# Editing a minibinder against an AraC effector-binding domain protein

The target was an AraC effector-binding domain-containing protein from Bacillota, or possibly one domain of it.

Target sequence: MEYQIEVREIEPVRVVFMKYRGIVAKANKVFPNVFKSVRGKTNGAPFFSYQSMNPKTGFGELELCVPTEEIPAGNGIEVKEMPRIKAICVTHRGSYETIELAYAAIDEYAAVHELRLAAPFREVFIKGPGMIFKGNPAQYITEIQFPIMEG

Starting minibinder, 67 residues: QNELYKEFTPEQKKVVDELDKELEKIKKKYGADNHEKIDEKFKEVAKKYPDKNFNFLITGFSPELLQ

Here is the predicted structure of the unmutated complex.
């Protein structure tokens, strides 16, 4: 799979979010609570922001984020402004089962260009599974934004 | 039984039920893999109902795809 890779500055964005520590595949059971905490307007695609993820177990430490200016209501829902970052950006088209290929491309790009990767990295759900209408996994679109350290 | 559906308002349930019926028609006429027809229907629903969080929650379409 060939990827178009770009290095891009990502502007700050206000999010409502929930901290999640557990099996990442199970995060869909709690992610709706973040959406339900606010109504209406959103300022962009929702995303997961990963502090860490163990690829062998699927256990991760991450924030489940919805960009919005709305005021949240609900237990465990927090607000912050995500920072400006400079990131390697890759768009993965297809099932999450093949998303490791996108991360491999990021690793290769960073190695070739002598860039140091940093956490947290983001998976932005341009098109994800709906909770009612899952859609076709082959049509999912996920942008990975992997911060780089400025030297 | 979809637990999230039970929490929807009557108006939201109507949107879900209508879309479910329309998607079944599309799948029978064009096949289950005709993503263009399915995407067109999702965009129609999104234009009628401006709650973009609800739209993403039920279909997975982000605001960037709906513009």
């Amino acid at each position: 799979m060939e990827y178009q890779i770009e290095v891009r500055e990502i502007e700050p964005v206000r999010v409502v979010f929930m901290k999640y520590r557990g099996i990442v595949a199970k995060a869909n059971k709690v992610f709706p609570n973040v959406f339900k905490s606010v109504r209406g307007k959103t300022n962009g695609a929702p995303f997961f922001s990963y502090q860490s993820m163990n690829p062998k177990t699927g256990f991760g430490e991450l924030e489940l984020c919805v960009p919005t200016e709305e005021i949240p209501a609900g237990n465990g829902i927090e607000v912050k402004e995500m920072p400006r970052i400079k990131a390697i950006c890759v768009t993965h088209r297809g099932s999450y089962e093949t998303i490791e290929l996108a991360y491999a491309a990021i690793d290769e790009y960073a190695a070739v260009h002598e860039l140091r990767l940093a956490a947290p990295f983001r998976e932005v759900f341009i098109k994800g599974p709906g909770m009612i209408f899952k859609g076709n996994p082959a049509q999912y679109i996920t942008e990975i934004q992997f911060p780089i350290m400025e030297g | 039984q979809n637990e999230l559906y039970k929490e929807f308002t009557p108006e939201q349930k109507k949107v879900v039920d209508e879309l479910d019926k329309e998607l079944e028609k599309i799948k029978k006429k064009y096949g289950a893999d005709n993503h263009e027809k399915i995407d067109e229907k999702f965009k129609e629903v999104a234009k009628k109902y401006p709650d973009k969080n609800f739209n993403f929650l039920i279909t997975g379409f982000s605001p960037e795809l709906l513009q």

The target's site included a hydrophobic patch (Pro32, Phe35, Pro46, Phe125), a loop around Gly40, and a strand carrying Ile126 and Lys127 that led into another loop bearing Met131, Ile132 and Phe133. The binder met it with its fourth helix and tail, supported by its first two helices. All structures and binding effects described here were computed, not measured.

Below, target residues are labelled as such; all others belong to the binder.

## 1. N53E+F56R

The binder carrying N53E+F56R was predicted to bind far worse than the start. In helix 4, Asn53 had rested on target Phe35, and Phe56 on target Phe35, Pro46 and Phe125. Both replacements only grazed the target, and the pose shifted. Charged side chains probably suited this hydrophobic patch poorly.

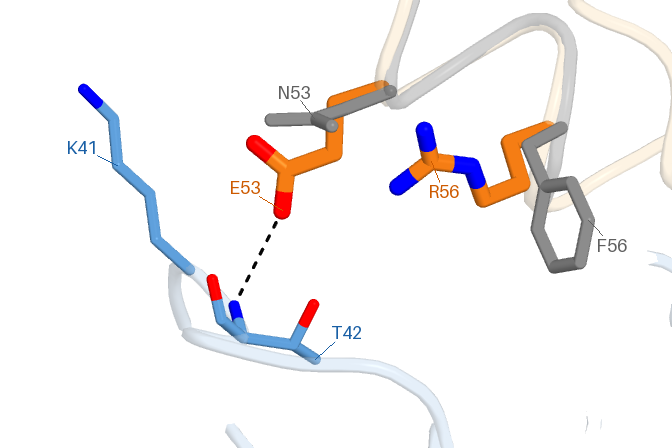
N53E+F56R near target Lys41 and Thr42, with old side chains gray, new ones orange and target residues blue. The close-ups each come from a single predicted structure, whose polar contacts are dashed; the text follows the consensus of the predictions, so the two can differ.

## 2. N53E+S62R

With N53E+S62R, modelled binding was much looser. Glu53 again left target Phe35. In the tail, Ser62 had hydrogen-bonded to the backbone of target Ile126; the much longer arginine engaged target Lys127 and Gly128 instead. Either edit could have been costly.

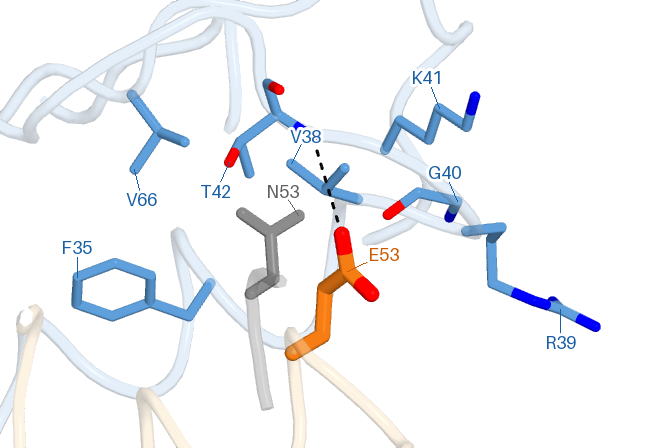
N53E beside target Phe35 and the loop from Val38 to Thr42.

## 3. E7Q+N53E

In the E7Q+N53E mutant, predicted recognition was far poorer. In helix 1, Gln7 reduced a salt bridge with target Lys36 to a hydrogen bond. Glu53 stayed on target Phe35 and hydrogen-bonded to target Thr42, but Lys52 lost its backbone bond to target Gly40. That loss accompanied every N53E mutant, suggesting that glutamate disturbed its neighbours.

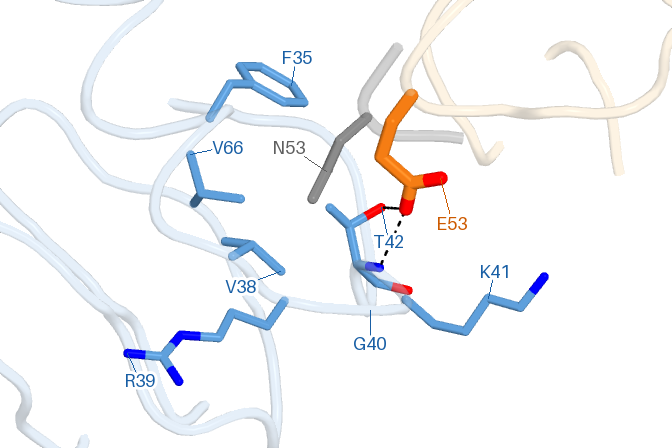
N53E with target Phe35, Gly40 and Thr42.

## 4. N2F+L57R

N2F+L57R sent computed binding sharply downward. Position 2 made no lasting contact either way. In helix 4, Leu57 had nestled among target Pro32, Phe35 and Met131; arginine lost the proline contact, while Lys52 released target Gly40 and Thr42. A charge in these nonpolar surroundings was the likelier problem.

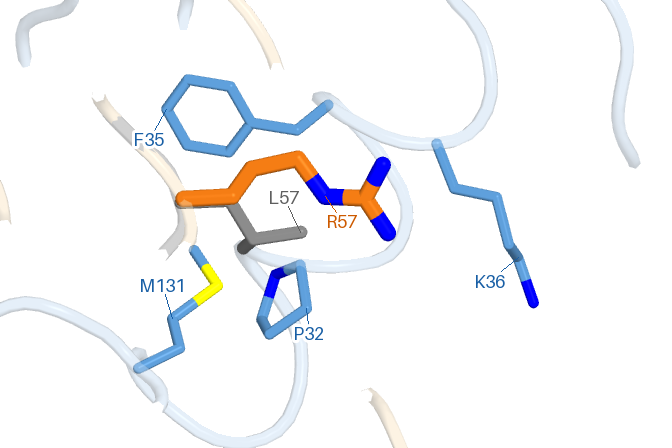
L57R among target Pro32, Phe35, Lys36 and Met131.

## 5. T59S+L65Q

The binder carrying T59S+L65Q roughly matched the start in predicted binding, and the start remained the best design so far. Ser59 preserved a backbone hydrogen bond to target Lys127. In the tail, Gln65 left that lysine but still lay against target Ile126. These retained contacts may explain the tolerance.

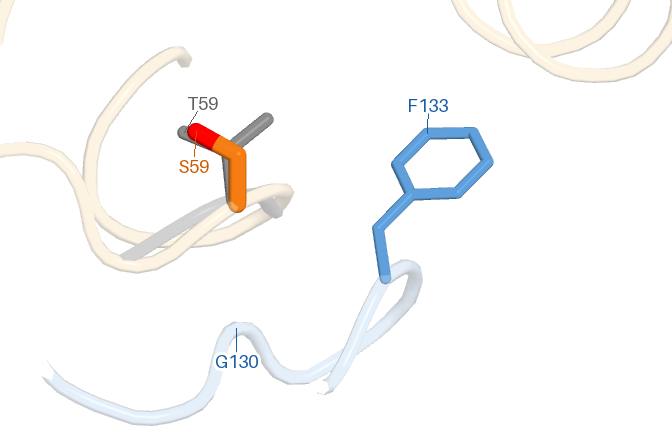
T59S near target Gly130 and Phe133.

## 6. D20K+D39F

With D20K+D39F, modelled binding was tighter, and both edits were carried forward. Lys20 in helix 2 lay against target Phe133, as aspartate had, while position 39 in helix 3 still made no stable contact. Ile58 gained a backbone bond to target Ile132 and contact with target Phe133. Lysine's long, positively charged side chain plausibly suited the aromatic ring better, although neither edit was tested alone.

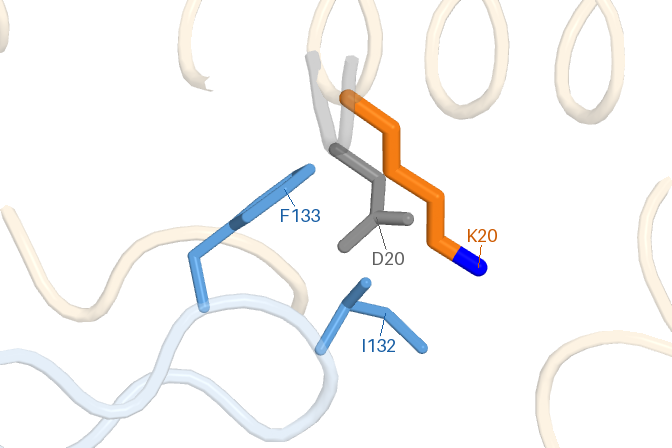
D20K beside target Ile132 and Phe133.

## 7. I38V+F39D

In the I38V+F39D mutant, predicted recognition was poorer than in the best design so far. Neither helix 3 position steadily touched the target, yet Leu57 stopped packing against target Met131 and Ile58 lost its new backbone bond. Larger hydrophobic residues here may have supported the interface indirectly.

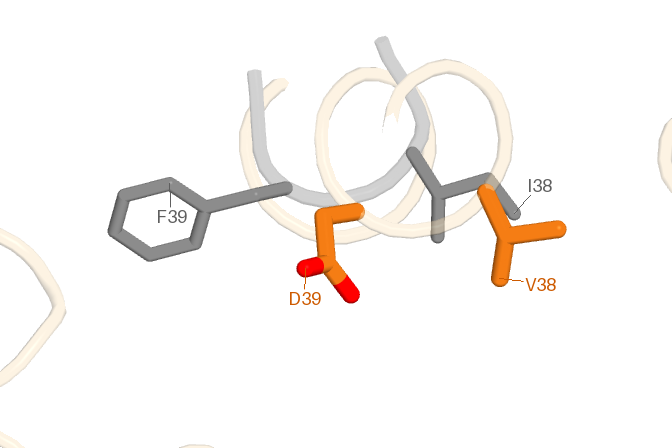
I38V+F39D, with no target residue near enough to draw.

## 8. F56I+L65E

F56I+L65E moved computed binding steeply downward. Ile56 kept target Phe35 and Pro46 but exchanged target Phe125 for target Thr42. Glu65 remained against target Ile126. Losing the ring's reach, placing a charge beside a hydrophobic residue, or both could account for the drop.

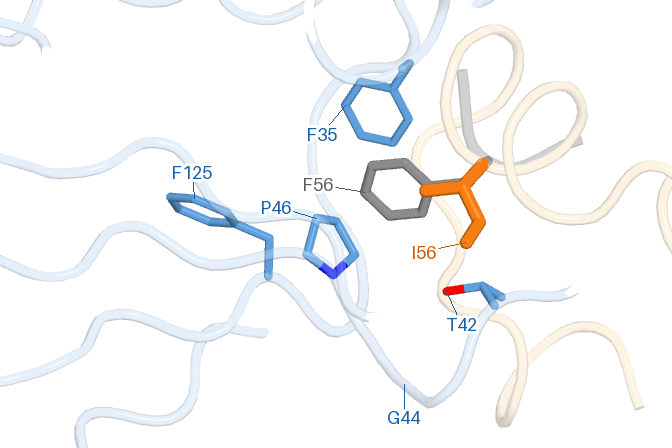
F56I among target Phe35, Thr42, Pro46 and Phe125.

## 9. L4A+K20D

The binder carrying L4A+K20D fell far short of the best design so far in predicted binding. Leu4 in helix 1 had contacted target Lys36 and Met131; alanine only brushed the methionine. Asp20 still met target Phe133, but returned a negative charge to the electron-rich ring. This mutant alone could not separate the two effects.

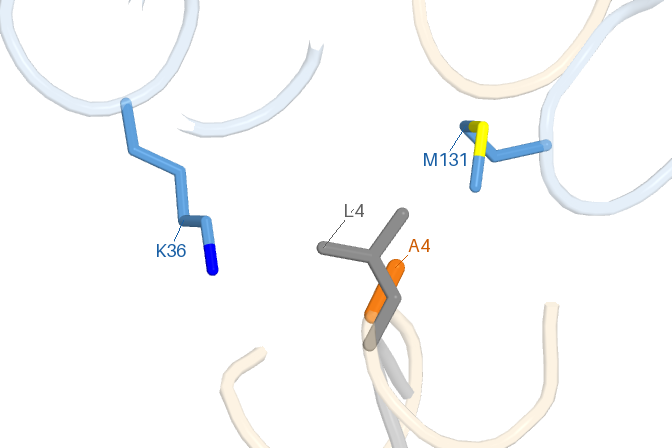
L4A near target Lys36 and Met131.

## 10. N53S+T59F

With N53S+T59F, modelled binding was much weaker. Asn53 had by then formed a backbone bond to target Gly40; serine leaned on target Arg39 instead. Phe59 abandoned target Lys127 for target Gly130 and Phe133, and Leu57 lost its packing against target Met131. The new contacts apparently did not repay those displaced.

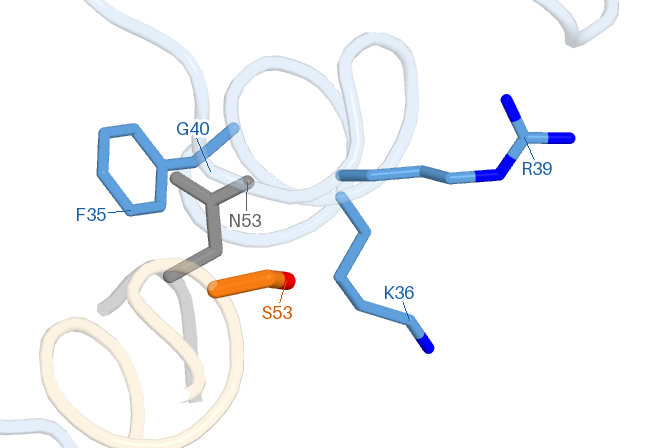
N53S near target Phe35, Lys36, Arg39 and Gly40.

## 11. L4F+L57R

In the L4F+L57R mutant, predicted recognition was far poorer. Both leucines had touched target Met131. The mutant could not be placed reliably, so its contacts were unknown, but this second setback with Arg57 fitted a preference for a nonpolar residue there.

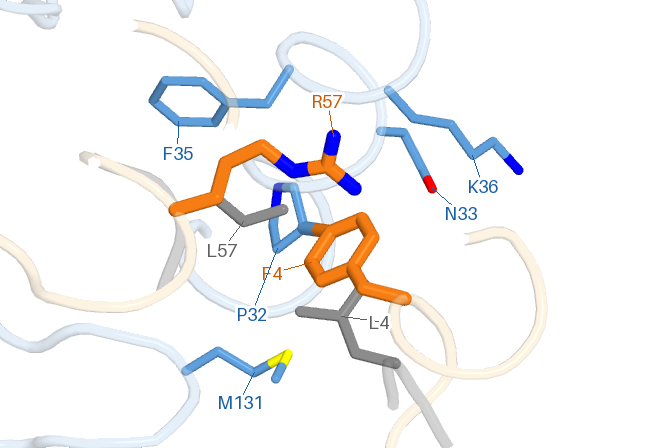
L4F+L57R with target Pro32, Phe35, Lys36 and Met131.

## 12. K20L+F61E

K20L+F61E drove computed binding far lower. Lys20 had contacted target Phe133, and Phe61 in the tail had lain against target Lys127. Glutamate might seem a natural partner for that lysine, but no dependable pose emerged to show such a pairing or explain the loss.

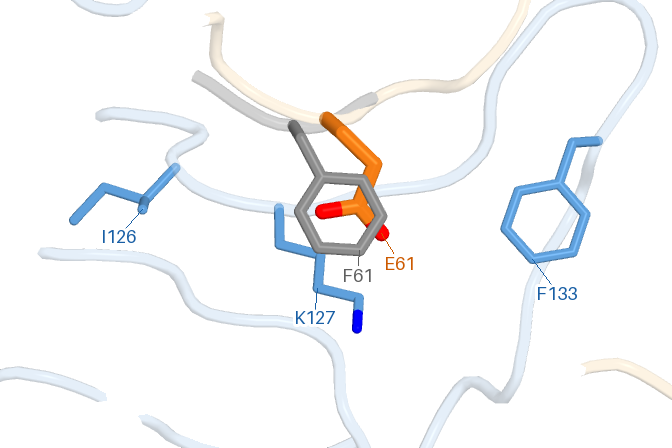
F61E near target Ile126, Lys127 and Phe133.

## 13. Q1I+F8W

The binder carrying Q1I+F8W was predicted to bind far worse than the best design so far. Gln1 had only skimmed the target, whereas Phe8, in the loop after helix 1, had sat on target Ile132. Tryptophan may have been too bulky, though the new pose was too uncertain to tell.

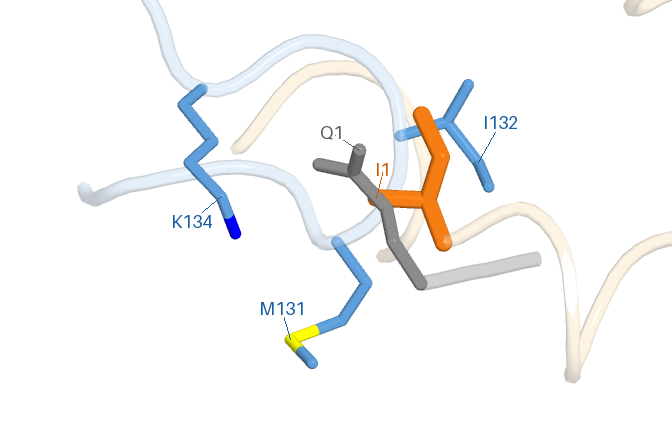
Q1I laid onto the earlier pose, near target Met131, Ile132 and Lys134.

## 14. D51F+S62N

With D51F+S62N, modelled binding was much looser. In the loop before helix 4, Phe51 could not replace aspartate's hydrogen bond to the backbone of target Gly40. Asn62 lost serine's bonds to target Ile126, and the binder shifted. Both original residues probably helped to position it.

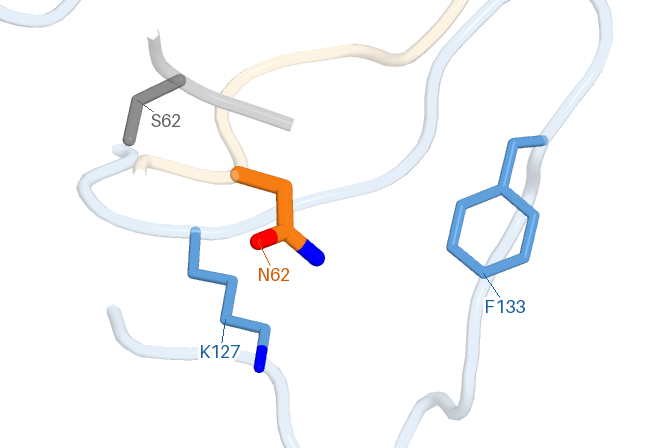
S62N near target Lys127 and Phe133.

## 15. T59D+F61E

In the T59D+F61E mutant, predicted recognition was far poorer. Thr59 and Phe61 had both engaged target Lys127, and their acidic replacements gave no trustworthy pose. As in the other F61E mutant, opposite charge seemed a poor substitute for a ring against the lysine.

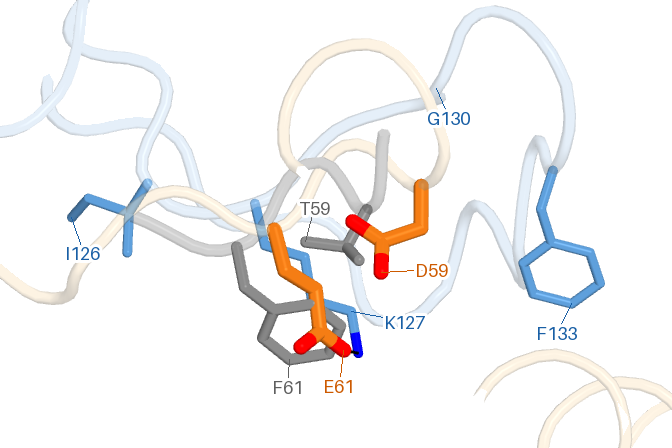
T59D+F61E with target Ile126, Lys127, Gly130 and Phe133.

## 16. L4Y+S62P

L4Y+S62P sent computed binding sharply downward. Tyr4 kept leucine's partners, added target Pro32 and hydrogen-bonded to the backbone of target Lys29. Pro62, lacking both a backbone NH and a hydroxyl, lost the bonds to target Ile126. Every replacement of Ser62 shared that loss, making it the likelier cause.

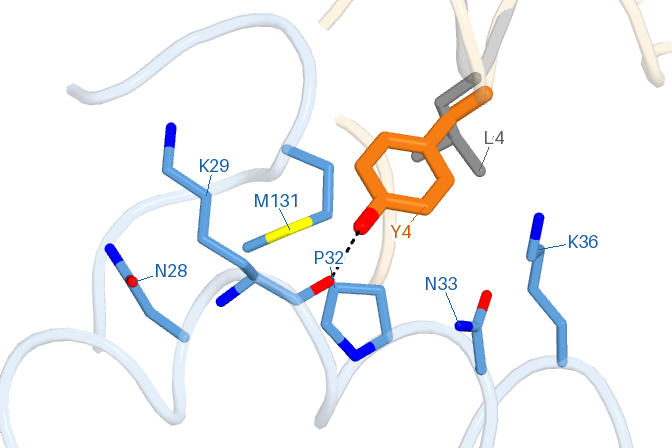
L4Y among target Lys29, Pro32, Lys36 and Met131.

## 17. L4A+F42M

The binder carrying L4A+F42M outperformed the best design so far in predicted binding, and both edits were kept. Ala4 held target Met131 but not target Lys36, and Met42 in helix 3 touched target Phe133 more lightly than phenylalanine had. Meanwhile Phe39 reached target Lys127 and Gln139, and Glu64 reached target Ala45. Flexible methionine may have let the binder settle differently. Since alanine was acceptable here, K20D became the stronger suspect in mutant 9.

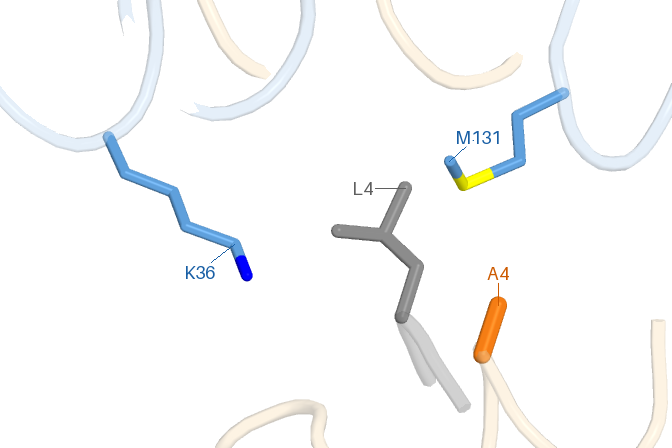
L4A beside target Lys36 and Met131.

## 18. A46V+E64R

With A46V+E64R, modelled binding was much weaker. Ala46 in helix 3 had made no stable contact, whereas Glu64 had lain on target Gly44 and Ala45, hydrogen-bonding to the latter's backbone. Without a reliable pose, charge reversal in the tail and crowding within the binder both remained possible explanations.

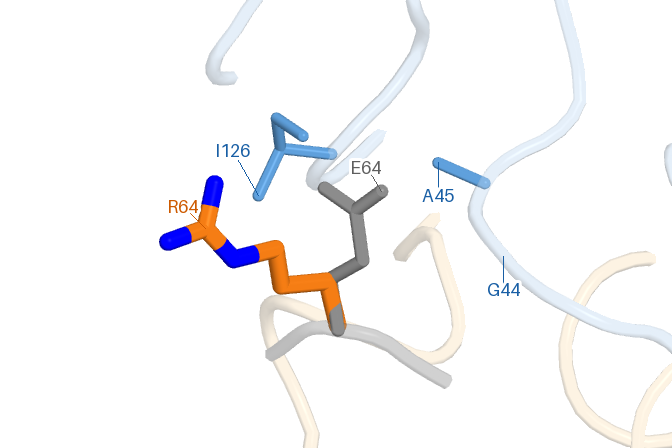
E64R laid onto the earlier pose, near target Gly44, Ala45 and Ile126.

## 19. L23F+N55L

In the L23F+N55L mutant, predicted recognition improved, and both edits were kept. Phe23 in helix 2 retained leucine's contact with target Phe133, while Val16 left that ring. Position 55 in helix 4 had no steady target partner before or after. Aromatic pairing or leucine's greater helix preference could have helped; the contacts did not settle which.

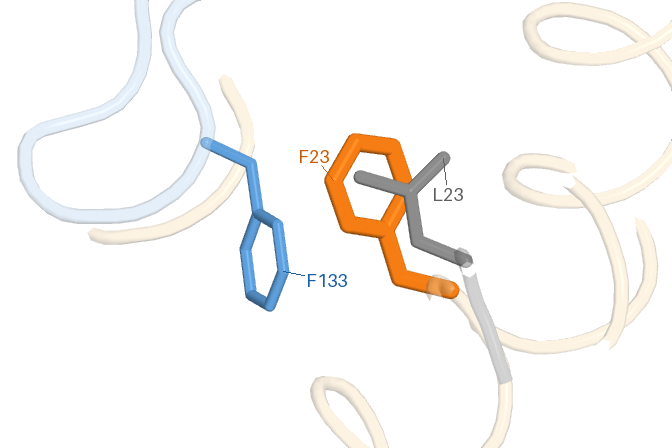
L23F beside target Phe133.

## What the predictions favored

The best design overall carried L4A+D20K+L23F+D39F+F42M+N55L. It was predicted to bind far better than the start, with a confidently modelled interface.

Final sequence: QNEAYKEFTPEQKKVVDELKKEFEKIKKKYGADNHEKIFEKMKEVAKKYPDKNFLFLITGFSPELLQ

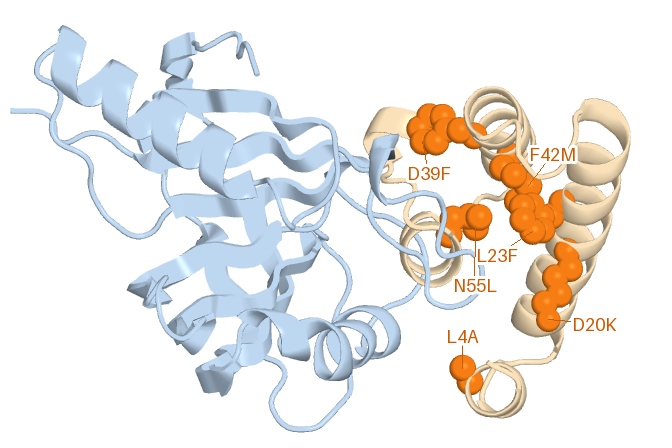
The final complex, with the target pale blue, the binder pale orange and side chains changed from the start as orange spheres.

The predictions favored a hydrophobic centre, with aromatic Phe56 on target Phe35, Pro46 and Phe125, and Leu57 on target Pro32, Phe35 and Met131. Beside it, backbone hydrogen bonds ran from residues 57–60 and small, polar Ser62 to the target's stretch from Ile126 to Phe133.

Around target Phe133, they favored nonpolar Leu19, Phe23 and Met42, with lysine rather than aspartate at position 20. Phenylalanines at 39 and 61 covered target Lys127, and Phe8 covered target Ile132. At the edges, Asp51 bonded to target Gly40 and Glu64 rested on target Ala45.

Because edits came in pairs, single-residue lessons remained inferences. The predictions argued most consistently against glutamate at 53 or 61, arginine at 57, and replacing Phe56 or Ser62.